# Mutating a nanobody against a DUF2849 protein

The target is a DUF2849 domain-containing protein from Alphaproteobacteria. Its site is a patch of strands and loops that mixes hydrophobic and charged side chains.

Target sequence: MKTITANRLVDGDVVWLGHNGEWVEFVEAAWILNTDEDMTSALDFAKAGEDKQYVLGTYAIDLELKDGHLQPKSLKERIRAQGPTTRLDLGKQAERHLRSA

Starting nanobody: QVQLVESGGGMVQPGGSLRLSCAASGFTFSEAILSWVRRAPGKGPEWVSTIISYSDITSYADSVKGRFTISRDNAKNTLYLQMNSLKPEDTALYYCTAKVVERHHGRRSLHEYWGQGTQVTVSS

Folding the sequences together gives this model.
Amino acid sequence: MKTITANRLVDGDVVWLGHNGEWVEFVEAAWILNTDEDMTSALDFAKAGEDKQYVLGTYAIDLELKDGHLQPKSLKERIRAQGPTTRLDLGKQAERHLRSA
Amino acid sequence: QVQLVESGGGMVQPGGSLRLSCAASGFTFSEAILSWVRRAPGKGPEWVSTIISYSDITSYADSVKGRFTISRDNAKNTLYLQMNSLKPEDTALYYCTAKVVERHHGRRSLHEYWGQGTQVTVSS
């Protein structure tokens, strides 16, 4: 499983390419690229986003499902998606409410 | 108002089958990550199965692979769990969960919602 990630230019936030060519703020909403055709279309959207100066530094990453959680395979990309493992009050992990109050 | 309502639980003998349903409302069903989680007596929650939004990509806990099948019907906003070859150790309260992106004051956040659960009891 793969998706495209980048940084949003206006605020530097970490984003992923969504299913309809939009950029989403949570990897859980990312477009999961399963075919070469999906990858080709996603790269076209990524280039368009860079050309319009919406995003910077687009690249593909690997995803996995671990115990029902969709997450990047690499630690670097997990930190981008959630925040530093030593500071749970920082990063996108602080914006997740994984059990409804 | 997000709601998840499970049904289809009951008592069944070992080797039997049950089909659980989860009726969902209050969010865009086809965009959620949907899961089944179970809680056996005296134990914490155990993840059972997940189906990913926008696709039919599924994942299962090793303890249920080959016996359980997760599916969804986006037209009916309903998640299913087909449980075959049931064992006494499958006895638990089964919950439907949904991970949903929500916008609040211009900020997006990810929320996980749980239903009330449906009891499955497997005994001779």

Numbering is sequential along each chain and follows no antibody scheme. At the start, the binder's CDR2 loop rests on target I32 and L65, while CDR3 covers target E25 and F26 and pairs with the backbone of target H97. All structures and outcomes here are computed, and none is confirmed by experiment.

## Y54->R/E112->D

What would you expect from Y54->R/E112->D? Expect roughly unchanged binding.

In CDR2, R54 keeps the tyrosine's contact with target H19, reaches A29 and hydrogen-bonds to the backbone of E28 and A30. In CDR3, D112 extends backbone pairing to target R99. Losses may offset these gains: binder L110 drops its backbone bond to target E95, and binder W114 leaves target R99. The starting design remains the running best.

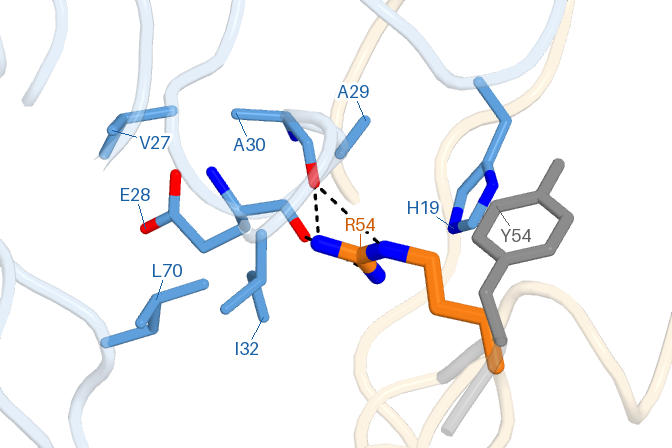
Y54->R near target H19, E28, A29 and A30, with the old side chain gray, the new one orange and target residues blue. Here and below, any dashes link polar atoms that lie close in one sampled model; some don't hold up in repeat predictions, and the text doesn't count them.

## H111->M/E112->M

Does H111->M/E112->M affect how the binder binds? It doesn't appear to in the prediction.

Binder M111 lies against target H97 and R99 but gives up the histidine's hydrogen bond. Binder M112 still touches target L98 and pairs with the backbone of H97, and now R99. Backbone bonds need no particular side chain, which may explain the tolerance. Neither mutation is kept.

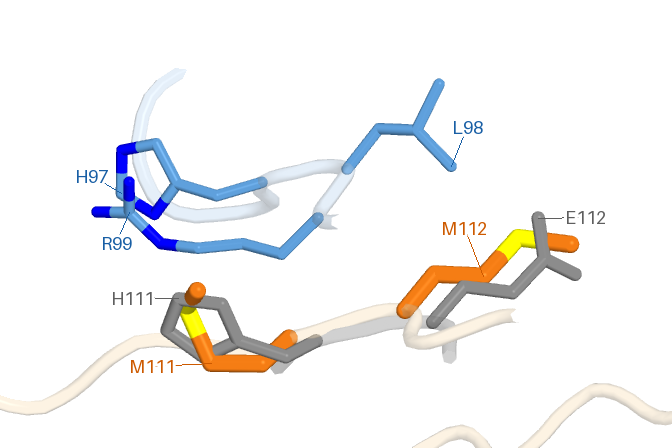
H111->M/E112->M beside target H97, L98 and R99.

## T50->F/S109->L

Does T50->F/S109->L reduce affinity for the target? Yes, predicted affinity decreases.

Binder T50, in CDR2, only grazes target G68, and binder S109, in CDR3, skims target F26, E95 and H97. The variant cannot be placed reliably, so its contacts are unknown. One or both positions may lack room for a bulky group, and the pair is dropped.

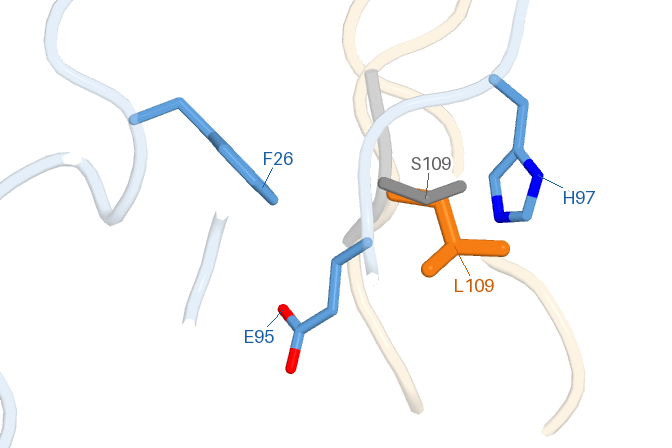
S109->L near target F26, E95 and H97.

## T50->V/R108->K

After T50->V/R108->K, does the binder attach better? No, it is predicted to attach about as before.

Binder V50, close to threonine in size, settles against target L65 and G68. Binder K108 preserves the salt bridge to target E25 but loses the arginine's contact with F26. These conservative changes may simply balance, and the starting design stays.

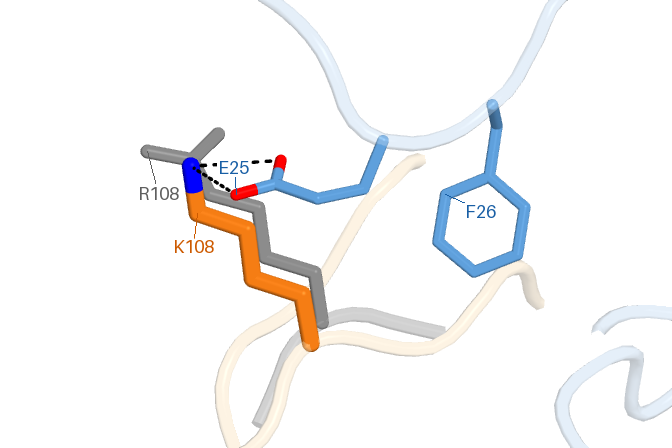
R108->K beside target E25 and F26.

## R107->E/E112->Q

Does R107->E/E112->Q make a better or a worse binder? A worse one, by prediction.

Binder R107 forms a salt bridge with target E95, and binder E112 lies along target H97 and L98. No trustworthy arrangement emerges for the variant. Placing an acid near target E95 is a plausible cost, though the glutamine cannot be cleared. Both mutations are discarded.

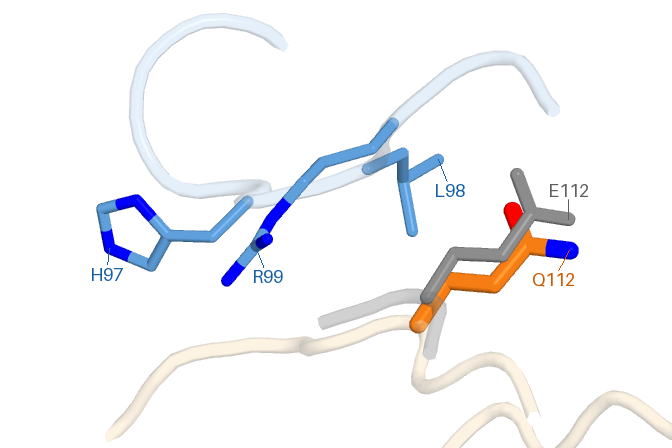
E112->Q alongside target H97, L98 and R99.

## L110->W/E112->W

Is L110->W/E112->W likely to make the binder stickier? No, it is predicted to be less sticky.

Binder L110 nestles among target F26, E28 and R96, and both it and binder E112 bond to the backbone of target H97. The variant's placement is too uncertain to read, but two large indole rings may crowd this closely paired stretch. The running best is unchanged.

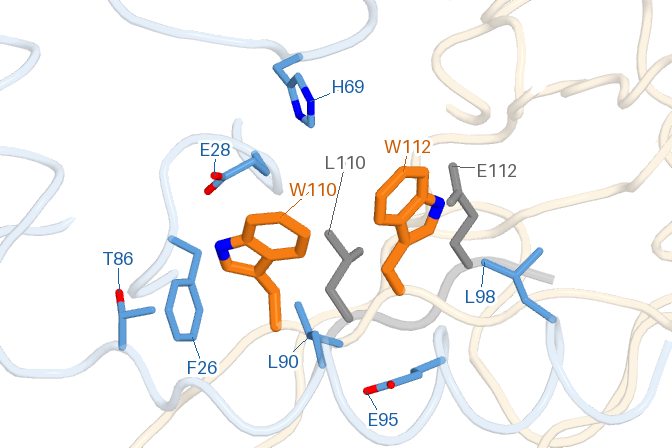
L110->W/E112->W among target F26, E28, H69, E95 and L98.

## T50->H/K99->H

What should follow from T50->H/K99->H? Expect weaker binding, most likely.

Binder K99, in CDR3, hydrogen-bonds to target H69, while binder T50 sits at the edge of target G68. Histidine may lack the reach of the first and be too wide for the second, although there is no dependable structure to check. Neither is carried forward.

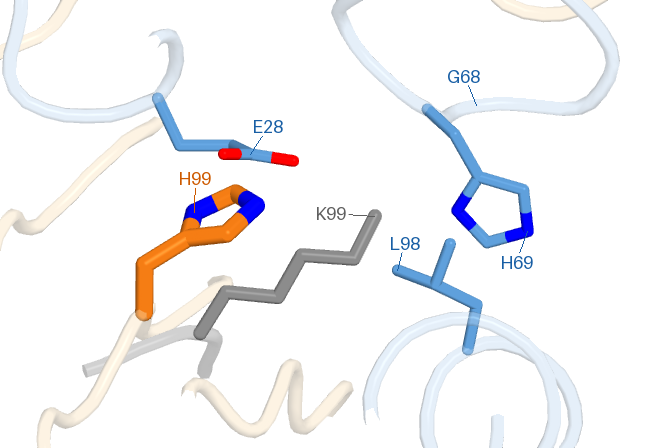
K99->H near target E28, G68, H69 and L98.

## R108->D/S109->G/H111->N

Does R108->D/S109->G/H111->N have any effect on binding? It seems to: predicted binding improves.

Binder D108 gives up the arginine's salt bridge to target E25 for backbone-mediated hydrogen bonds with that residue, despite their like charges. Binder G109 makes little contact, but its flexibility may help the loop settle. Binder N111 hydrogen-bonds to target R99, where the histidine engages H97. Elsewhere, binder E31, T50 and V101 gain contact with target H19, L65 and A29, respectively. No single mutation can take the credit, and all three enter the new running best.

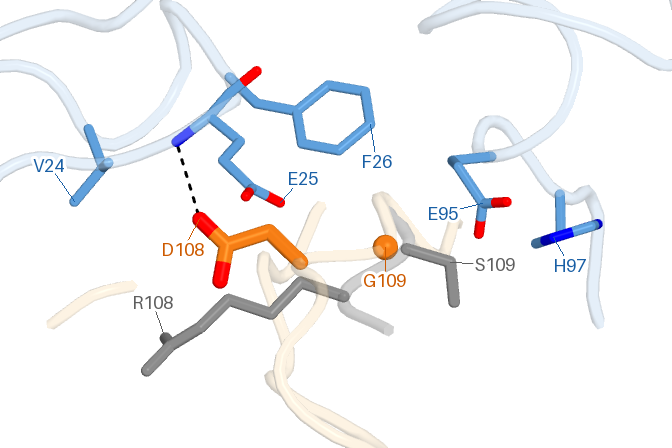
R108->D/S109->G near target E25, F26, E95 and H97.

## D108->S/E112->Y

Does D108->S/E112->Y lower the binder's affinity? Yes, computed affinity falls.

Binder S108 still hydrogen-bonds to target E25 and touches F26, but lacks the aspartate's backbone-mediated bonds. Binder Y112 reproduces the glutamate's contacts, so position 108 is the likelier cause. New salt bridges from binder R103 to target E25 and binder R107 to target E95 apparently do not compensate. The variant is set aside.

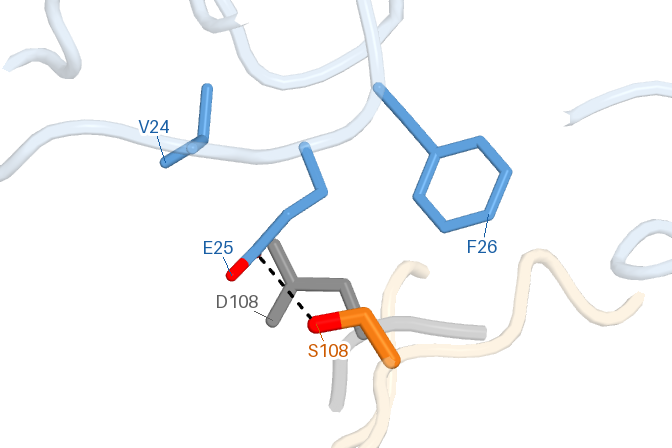
D108->S beside target V24, E25 and F26.

## I57->D/S59->E

With I57->D/S59->E, does the binder attach better than before? Yes, it is modelled as attaching better.

In CDR2, D57 stays against target M1 and trades hydrophobic contact with I32 for a hydrogen bond to N34. The longer binder E59 keeps target L65, reaches K66 and hydrogen-bonds to the backbone of D67 and G68. Carboxylates are good acceptors for backbone NH groups, which may outweigh repulsion from target D67. Both mutations join the running best.

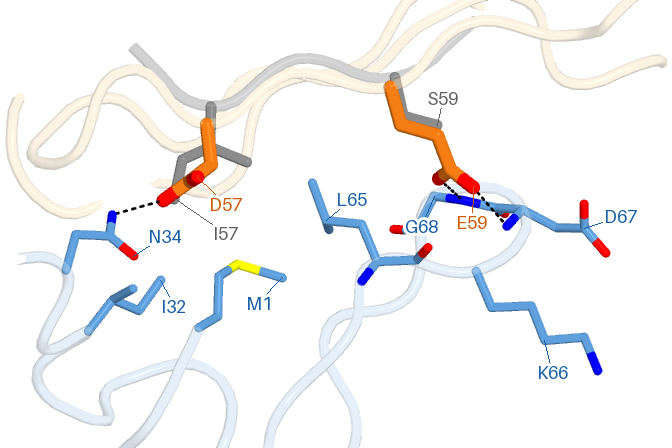
I57->D/S59->E with target M1, I32, N34 and L65 through G68.

## V101->Y/R107->K/D108->L

Is the binder better or worse for V101->Y/R107->K/D108->L? It is predicted to be far worse.

Binder L108 touches target E25 without the aspartate's hydrogen bonds. Binder K107 loses the salt bridge that R107 makes with target E25 in the running best. Binder Y101 gains target V24 and E25 but leaves E28, and binder R103 lets go of target E22 and W23. The loss of this polar network in CDR3 probably explains the large drop, and nothing is kept.

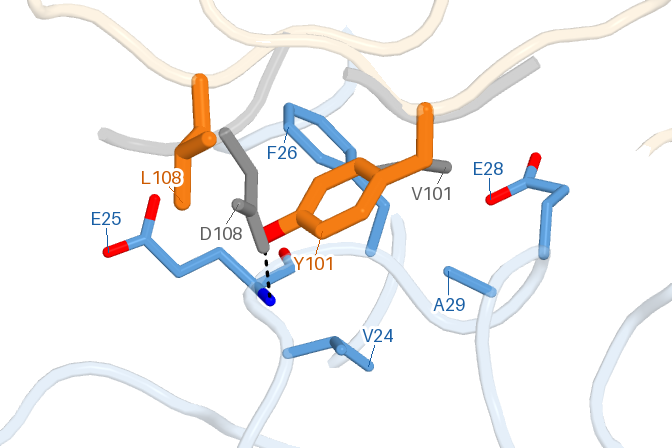
V101->Y/D108->L against target V24, E25, F26, E28 and A29.

## R107->S/D108->S

Would R107->S/D108->S make the binder stickier? No, it is expected to be less sticky.

Binder S107 cannot form the arginine's salt bridge to target E25 and finds no lasting partner. Binder S108 hydrogen-bonds to target E25, again without the backbone-mediated bonds. Both changes seem to loosen the hold on the same residue, so the running best stands.

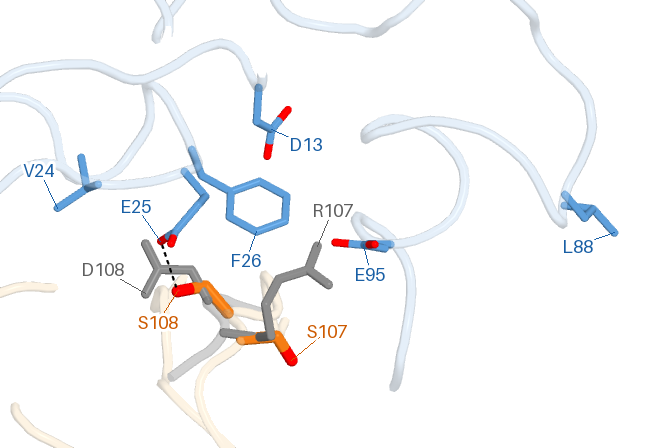
R107->S/D108->S near target D13, E25, F26 and E95.

## E31->R/R103->H/G106->R

What would you expect of E31->R/R103->H/G106->R? Expect binding to weaken.

In CDR1, R31 exchanges contact with target H19 for a salt bridge to E22. Binder H103, however, loses the arginine's links to target E22 and W23, and binder R106 engages nothing consistently. Binder R107 also loses its salt bridge to target E25. The CDR3 losses appear to dominate, and the variant is dropped.

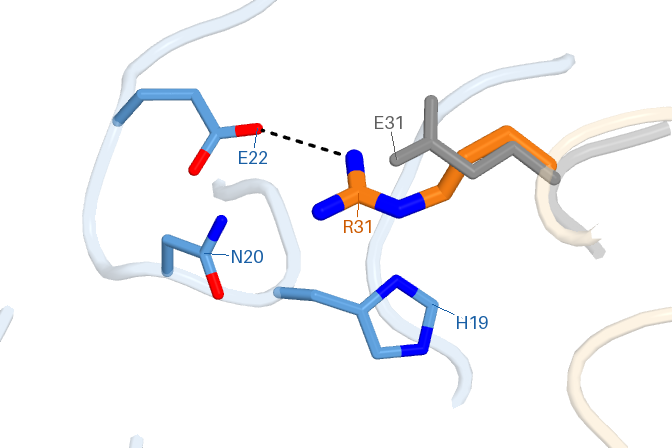
E31->R near target H19, N20 and E22.

## D57->I/E59->S/R103->K

Does D57->I/E59->S/R103->K alter binding? It seems to: modelled binding weakens.

Restoring binder I57 and S59 recovers contact with target I32 but removes the hydrogen bonds to N34, D67 and G68. Binder K103, though still positive, holds neither target E22 nor W23. Either loss could account for the result, and the running best keeps D57, E59 and R103.

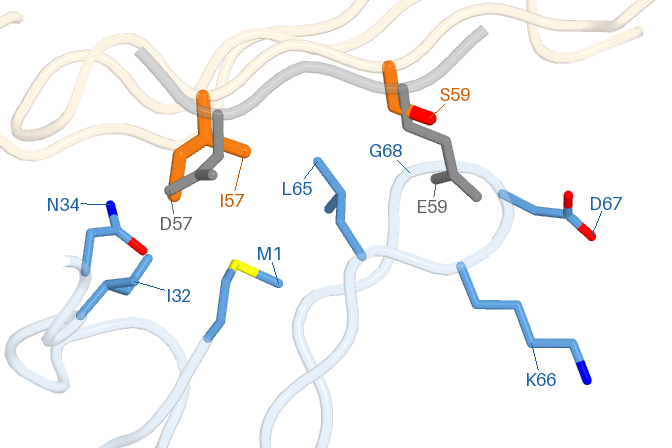
D57->I/E59->S with target M1, I32, N34 and L65 through G68.

## S35->R/N111->S

Does S35->R/N111->S cost the binder affinity? Yes, affinity is predicted to decrease.

Binder R35, in CDR1, merely brushes target G68 and H69, adding little over serine. Binder S111 loses the asparagine's hydrogen bond and close contact with target R99, perhaps because it is shorter. Binder E59 also slips from target K66 and D67, which may add to the cost. Neither mutation is retained.

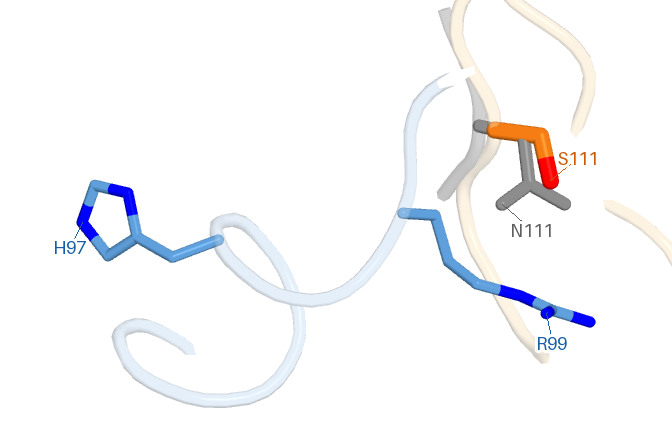
N111->S beside target H97 and R99.

## E31->G/L110->F

After E31->G/L110->F, does the binder attach better? Yes, it is predicted to.

Binder G31 gives up contact with target H19. Binder F110 has the leucine's partners, target F26, E28 and R96, and the same backbone bond to H97. Binder W114 gains backbone pairing with target R99, and binder K99 shifts its hydrogen bond from target H69 to the G68 backbone. The phenyl ring may fill its niche more fully without tryptophan's bulk, but the contacts do not settle which mutation helps. Both are carried forward.

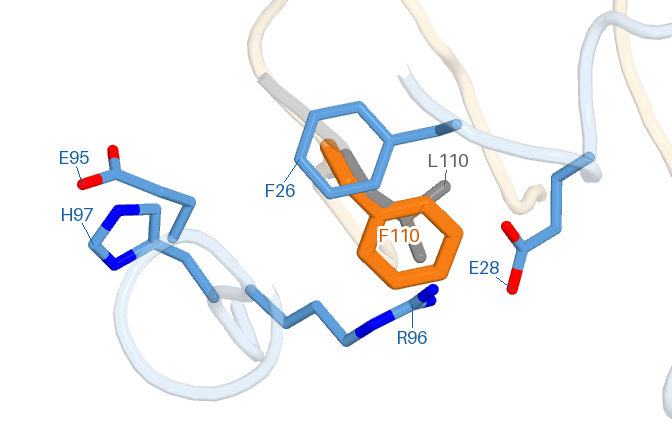
L110->F among target F26, E28, R96 and H97.

## The resulting design

The overall best carries E31->G/I57->D/S59->E/R108->D/S109->G/L110->F/H111->N. It is predicted to bind far better than the start, with moderate confidence in the modelled interface.

Final sequence: QVQLVESGGGMVQPGGSLRLSCAASGFTFSGAILSWVRRAPGKGPEWVSTIISYSDDTEYADSVKGRFTISRDNAKNTLYLQMNSLKPEDTALYYCTAKVVERHHGRDGFNEYWGQGTQVTVSS

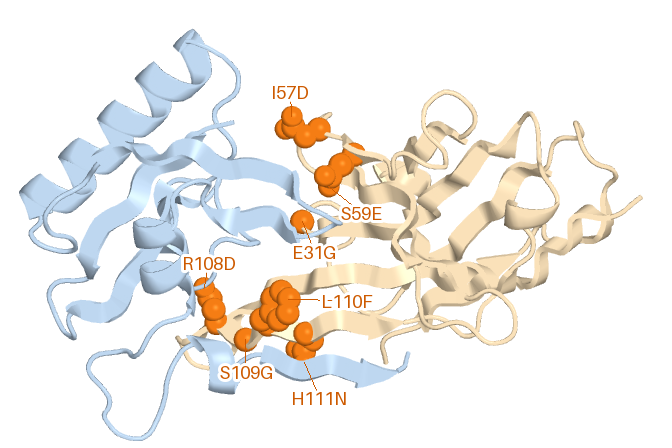
The whole final complex, with the target pale blue, the binder pale orange and side chains that differ from the start as orange spheres.

## What this target wants from a binder

Because the mutations come in groups, preferences at single positions are inferences. The predictions favor backbone pairing between binder residues 110 to 114 and target H97 to A101. Within that stretch, they favor phenylalanine at 110 and asparagine at 111, while 112 appears to accept glutamate, aspartate or methionine.

Around target E22 to F26, they favor binder R103 and R107 for salt bridges and D108 for hydrogen bonds, with a flexible G109 alongside. In CDR2, they favor acidic acceptors at 57 and 59, facing target N34 and the backbone of D67 and G68, while binder I52 covers the hydrophobic target residues I32, L65 and L70.

The predictions argue against rings at binder position 50, bulk at 109, paired tryptophans at 110 and 112, and replacing R103, R107 or D108. They also suggest looking beyond charge, since an acid can sit near a target acid when it makes good hydrogen bonds with the backbone.